The target was a VapC toxin family PIN domain ribonuclease from a Candidatus Verstraetearchaeota archaeon, possibly just one domain of it.

Target sequence: MRRVVVDSSVIVKWAIPEDFSENAVKILRDMGLGVVSLYAPTLALSEVSNVLWKYVLKGFLTSDQAKKAIDLISSIDVSYVKEDWRQLEDALAIALDESISVYDALYVVLAKELNAELVTADEKLYQYAKKRVNAFFISSYR

Starting binder: SEELFDKFKLVAMIAEFIEFLRESIAETIKKIADDDDDDDDDDIEKLEKQLKRLEKLIKKYKKAAKELKEAYKKQQ

A model of the two together, with the target as the first chain:
């Protein structure tokens, strides 16, 4: 069974139709069939919520639609991994070395520790992550 | 197993939610069309393109749900 780390850009696409949602459906199908197991840091929970909040502010969703989206997303079998200080030390080192945020580096650290693929729809994260882990932009998820 | 059935139901529920979002967009198009504003044609075209995209996505979710349901039946 392949281990796959996903970020908030992938997670949101399961409930909110946008670019690459069709690719995100395949990831969800594969998880349902037991082909992959899905992981994310607990940071992703806050990030998903913040994206939905922005969508309500922009008029793309109503408040009720955003609440339903969170409910659906919370039902998806993703293992949310609580970070510890050792992981954060590693993330800080990567962030300083690559001039990226600690938040982005945490996804890379988790993928490394799990020996997992990292799948993202964030081009910026993909470009940094592919230097260090087995990373794919979501359109290349097979 | 019960786990596989639960995943089928989840994917089916997501498909239903996407259908609800599609209906919301269709209602918006109707409201714009009733407004008698010539500038509405560009907005309607963008929203109709979005509806077509949502129809494709709904089909993919329904296909995924069907595959999970068939896998569940094989375990029976």
């Amino acid at each position: 069974m392949r281990r796959v780390v996903v970020d908030s850009s992938v997670i949101v696409k399961w409930a909110i139709p946008e670019d690459f949602s069709e690719n995100a459906v395949k990831i969800l199908r594969d998880m349902g069939l037991g082909v992959v197991s899905l992981y994310a840091p607990t940071l992703a929970l806050s990030e998903v919520s913040n994206v939905l909040w922005k969508y309500v502010l922009k008029g793309f969703l109503t408040s009720d639609q955003a609440k339903k989206a969170i409910d659906l997303i919370s039902s998806i079998d993703v293992s949310y991994v609580k970070e510890d200080w050792r992981q954060l030390e590693d993330a800080l080192a990567i962030a300083l070395d690559e001039s990226i945020s600690v938040y982005d580096a945490l996804y890379v650290v988790l993928a490394k520790e799990l020996n997992a693929e990292l799948v993202t729809a964030d081009e910026k994260l993909y470009q940094y992550a592919k230097k260090r882990v087995n990373a794919f932009f979501i359109s290349s998820y097979r | 197993s019960e786990e596989l059935f639960d995943k089928f139901k989840l994917v089916a529920m997501i498909a239903e939610f996407i259908e609800f979002l599609r209906e919301s967009i269709a209602e918006t198009i109707k409201k714009i069309a009733d407004d008698d504003d010539d500038d509405d044609d560009d907005d309607i075209e963008k929203l109709e393109k979005q509806l077509k995209r949502l129809e494709k996505l709904i089909k993919k979710y329904k296909k995924a749900a069907k595959e999970l349901k068939e896998a569940y039946k094989k375990q029976q």

All structures and binding effects here came from computation, and none was measured.

In round 1, F to N at position 17 was predicted to bind worse than the starting design. The binder's F17, in its first helix, had rested against K68, A69 and L72 on a target helix. The variant had no reliable placement, perhaps because a small amide could not cover that largely nonpolar surface.

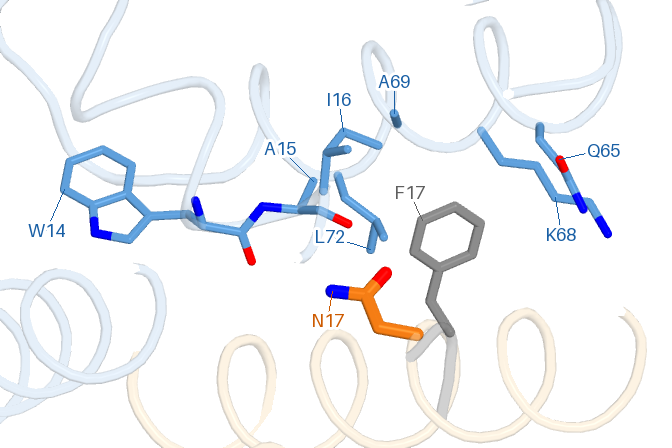
F to N at position 17, overlaid on the earlier pose near target K68, A69 and L72, with the old side chain gray, the new one orange and target residues blue. Dashes in these pictures mark polar contacts in a single prediction; the text counts only contacts that most of the models share.

Swapped into the starting design, F to M at position 17 impaired predicted binding. Methionine kept the site hydrophobic, yet no dependable complex emerged. A flexible chain may have been a poor substitute for a flat, rigid ring against target A69 and L72.

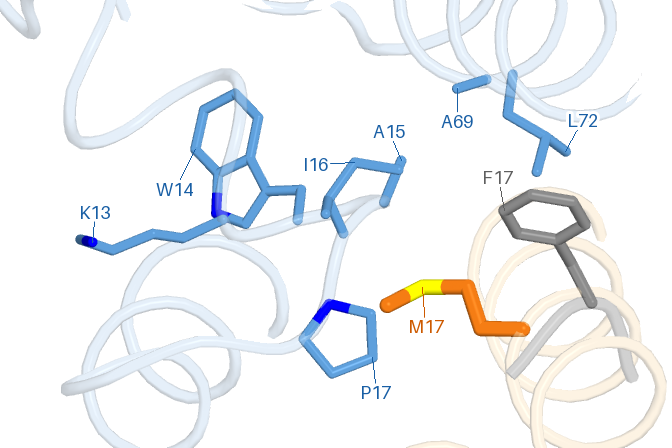
F to M at position 17, overlaid on the earlier pose near target A69 and L72.

With R to V at position 53, modelled binding seemed weaker than for the starting design. R53, in the binder's second helix, had formed a salt bridge with D19 in a target loop. Valine has neither the charge nor the reach for that, which could explain why the variant's position was uncertain.

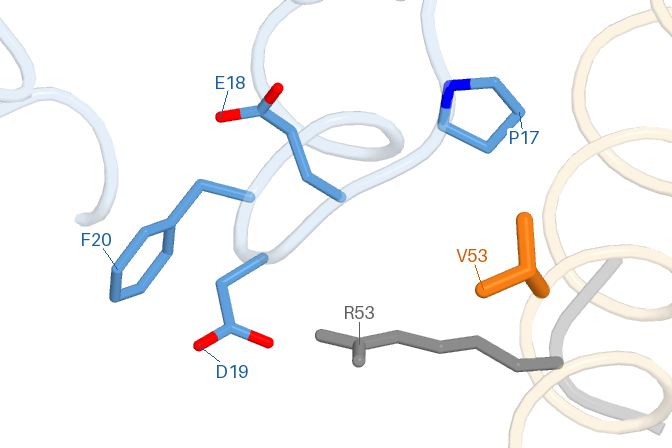
R to V at position 53, overlaid on the earlier pose beside target P17, E18 and D19.

For I to E at position 44, the predicted change in binding was a decrease. The binder's I44 had no lasting contact with the target, and the variant could not be placed with confidence, so contacts did not explain this. Another negative charge right after the binder's long aspartate run may have unsettled the second helix.

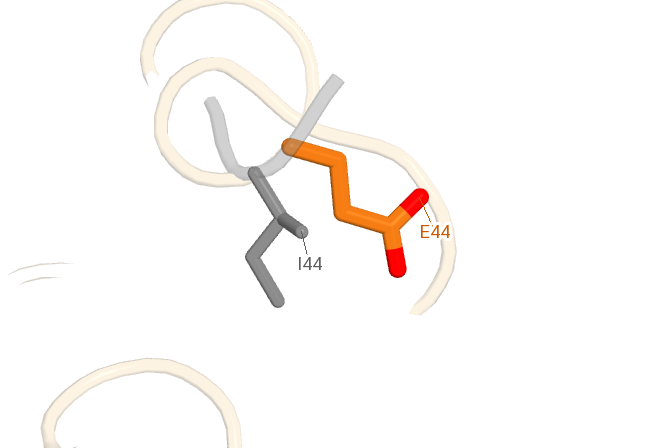
I to E at position 44, overlaid on the earlier pose, with no target residue near enough to draw.

Relative to the starting design, still the best so far, F to I at position 17 was predicted to bind worse. Isoleucine is smaller and branches next to the backbone, so it may have failed to span target K68, A69 and L72. Its binding arrangement stayed unresolved.

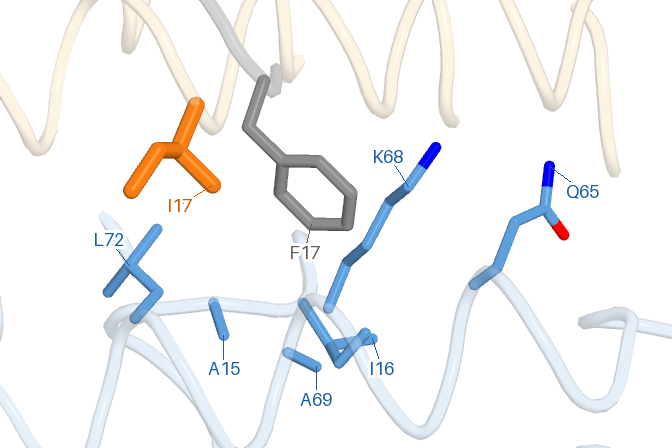
F to I at position 17, with target Q65, K68, A69 and L72.

Putting in F to L at position 17 weakened predicted binding. Leucine suits a helix better than isoleucine does, but it gave no trustworthy complex either. That pointed to the ring's size and shape as what mattered against this target helix.

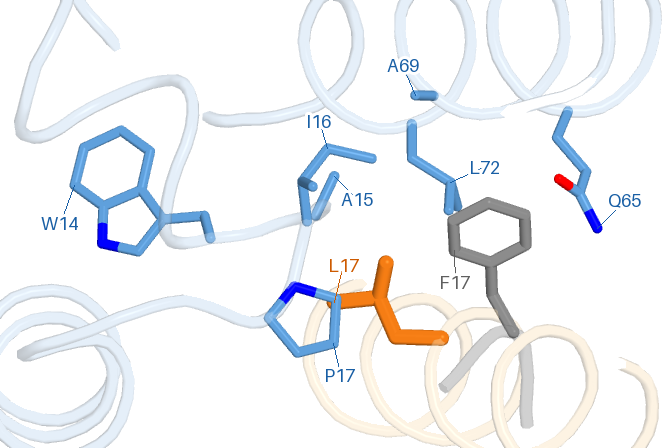
F to L at position 17, overlaid on the earlier pose near target Q65, A69 and L72.

Computed binding for L to Y at position 10 appeared lower than for the starting design. L10, in the binder's first helix, had lain against target S75 and I76. The variant had no clear pose, and a longer, rigid side chain with a polar tip may not have fitted there.

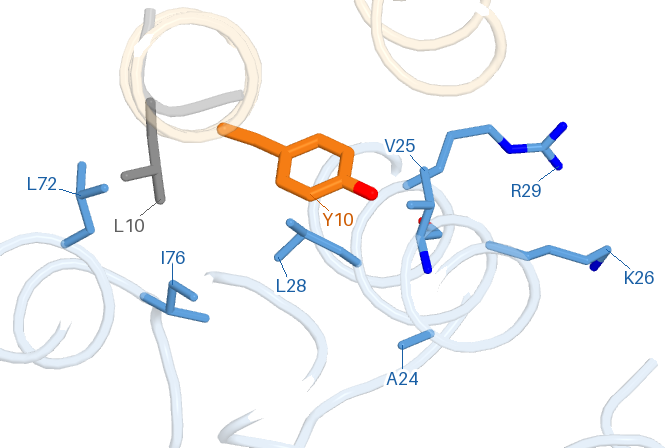
L to Y at position 10, overlaid on the earlier pose among target L28, L72 and I76.

The mutation M to E at position 13 brought a drop in predicted binding. The binder's M13 had made a hydrophobic contact with target L72. Glutamate would have pressed a charge against that leucine, a plausible reason why no convincing complex formed in the model.

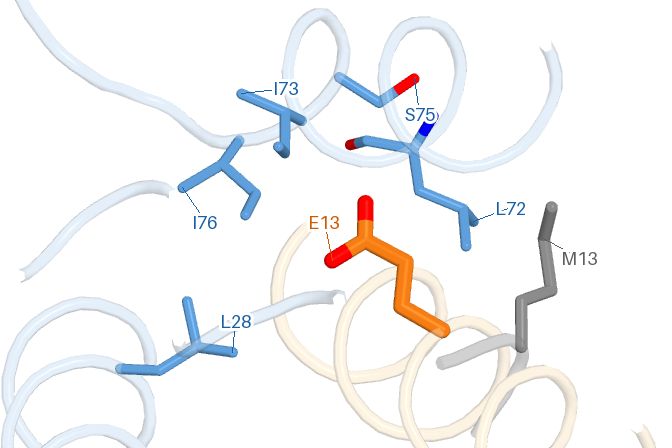
M to E at position 13, overlaid on the earlier pose near target L72, S75 and I76.

Compared with the starting design, Y to D at position 61 was expected to bind less well. Y61, in the binder's second helix, had hydrogen-bonded to the backbone of target W14 while touching V25. The variant's placement was doubtful, and aspartate was presumably too short and too polar to do either job.

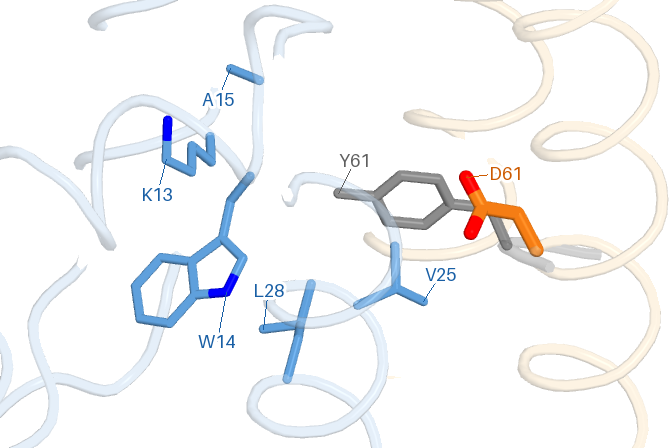
Y to D at position 61, overlaid on the earlier pose near target W14, V25 and L28.

Introducing F to S at position 17 reduced the expected binding. Serine removed nearly all of the side chain that had covered target K68, A69 and L72, likely leaving a gap, and no reliable pose was found.

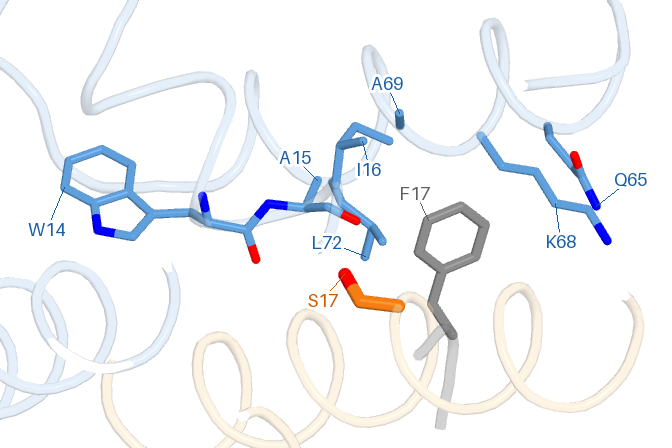
F to S at position 17, overlaid on the earlier pose beside target K68, A69 and L72.

With F to Q at position 17, predicted binding looked weaker than for the starting design. Glutamine offered more reach than serine or asparagine, but it too left the complex undefined. Polar and nonpolar replacements had fared alike, suggesting that this patch needed the broad aromatic face.

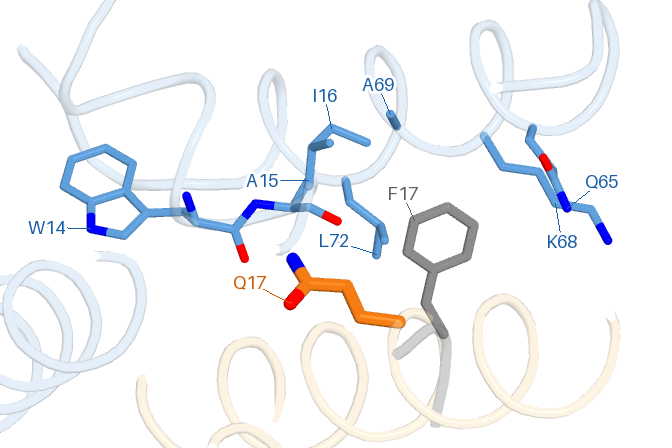
F to Q at position 17, overlaid on the earlier pose near target Q65, K68 and L72.

For K to N at position 7, the predicted change in binding was a large increase. K7, early in the binder's first helix, had touched target M31 and G32 and formed a salt bridge with D77. N7 gave up M31 and D77, stayed against G32 and hydrogen-bonded to its backbone. Glycine leaves the backbone accessible, and a short amide anchored there may have been worth more than a flexible lysine's charge pair. This became the best design so far, and N7 was carried forward.

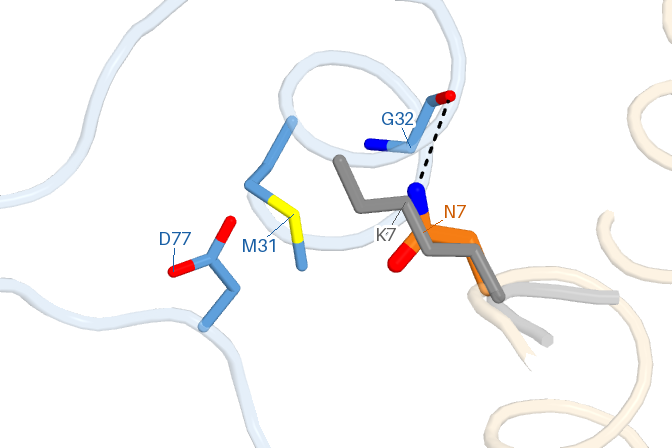
K to N at position 7, with target M31, G32 and D77.

Relative to that new best, L to Y at position 21 was predicted to bind worse. L21, in the binder's first helix, had touched target P17 and Q65, and tyrosine kept both while adding target L61. Meanwhile the binder's F17 picked up target A15 and lost a contact it had by then with Q65. The bulkier residue may have nudged F17 out of place, though the contacts alone did not settle it.

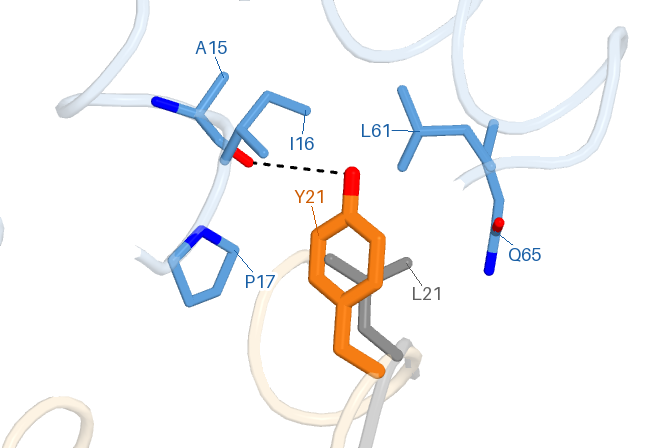
L to Y at position 21, with target P17, L61 and Q65.

Swapped into the best design so far, Y to F at position 61 severely impaired predicted binding. The binder's Y61 had been lying against target V25 and L28, with its hydrogen bond to the W14 backbone intact. Removing only the hydroxyl left no credible pose. Together with the aspartate result, this suggested that the site needed a hydrogen-bond donor held at the end of a ring.

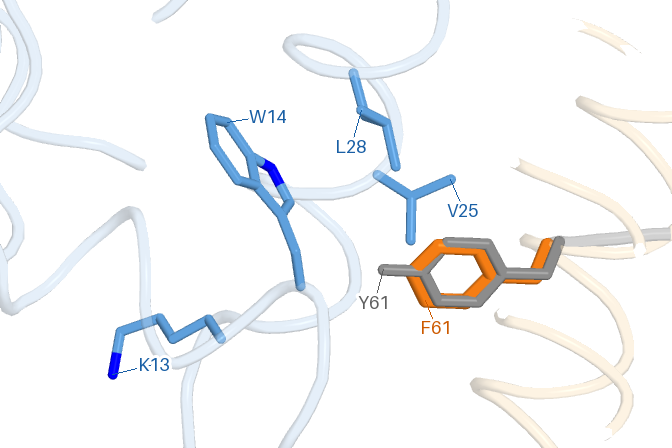
Y to F at position 61, with target W14, V25 and L28.

Modelled binding for L to Y at position 57 seemed far weaker than for the best design so far. L57, in the binder's second helix, had nestled against target P17, S21 and E22. The variant could not be positioned reliably, possibly because the ring overcrowded a space that suited leucine.

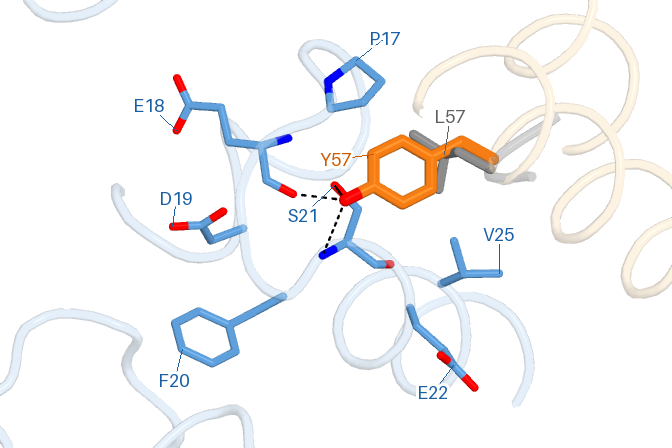
L to Y at position 57, with target P17, S21 and E22.

The mutation Q to F at position 50 gave an increase in predicted binding. Q50, in the binder's second helix, had made no consistent contact, whereas F50 settled against target I16, P17, Y55 and F60. Covering that hydrophobic, partly aromatic cluster was the likely benefit.

Neighboring contacts shifted too. The binder's I14 gained target I76, its I18 moved from target P17 to A15, and its L21 moved from P17 to target L61. The binder's L57 lost target E22. F50 was kept alongside N7 in the best design so far.

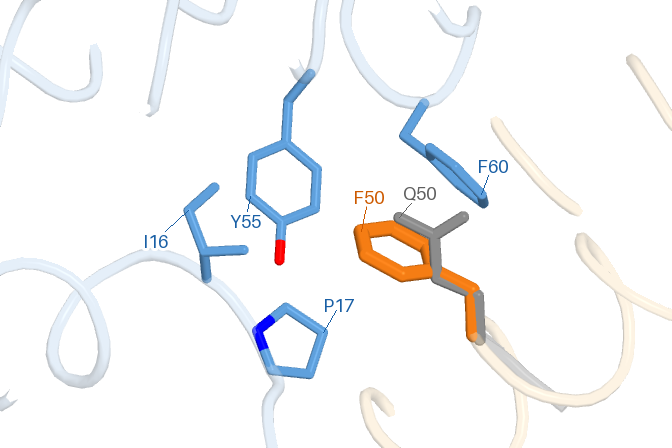
Q to F at position 50, with the old binder overlaid on the new pose beside target I16, P17, Y55 and F60.

Relative to that design, D to F at position 43 was predicted to bind far better. D43, at the end of the binder's aspartate run, had no stable contact with the target. F43 lay against target K58 and G59, and the binder's K46 gained a contact with target F60. A ring can sit flat on a glycine and along the nonpolar stem of a lysine, which plausibly extended the interface. Shedding a charge from the acidic stretch may also have helped. This mutation was kept.

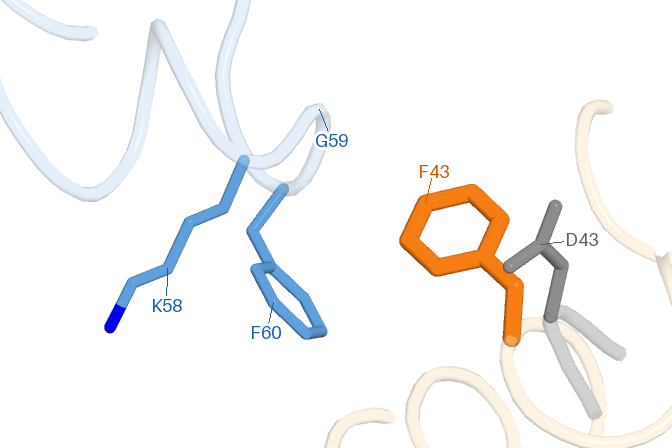
D to F at position 43, with target K58, G59 and F60.

The best design overall therefore combined K to N at position 7, Q to F at position 50 and D to F at position 43. It was predicted to bind far better than the start, with a confidently modelled interface.

Final binder: SEELFDNFKLVAMIAEFIEFLRESIAETIKKIADDDDDDDDDFIEKLEKFLKRLEKLIKKYKKAAKELKEAYKKQQ

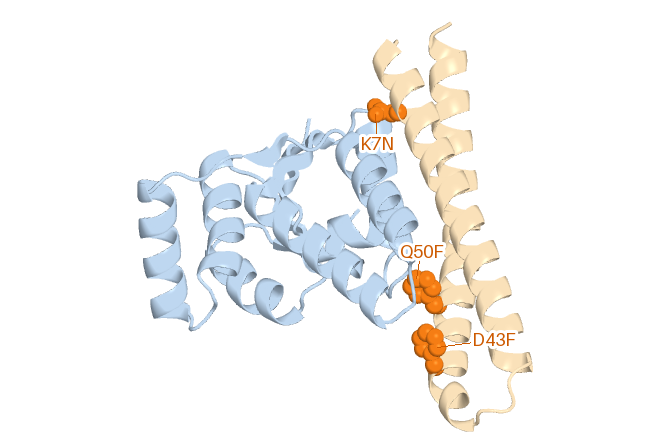
The whole final complex, with the target pale blue, the binder pale orange and the side chains that differ from the start as orange spheres.

On the binder's first helix, the predictions favored a short amide at position 7 for the backbone of target G32, and phenylalanine at 17 against target Q65, K68, A69 and L72. Leucine at 10, methionine at 13 and leucine at 21 supplied the surrounding hydrophobic contacts.

On the second helix, they favored phenylalanines at 43 and 50, reaching target K58 and G59 and the cluster of I16, P17, Y55 and F60. They also favored arginine at 53 for target D19, leucine at 57 beside target P17, and tyrosine at 61 for the backbone of target W14.

The changes to avoid, by these predictions, were a nonaromatic residue at binder position 17, glutamate at 13 or 44, valine at 53, tyrosine in place of leucine at 10, 21 or 57, and loss of the tyrosine hydroxyl at 61. In the models, added rings helped where the original side chain had no steady contact, and hurt where a leucine already met the target.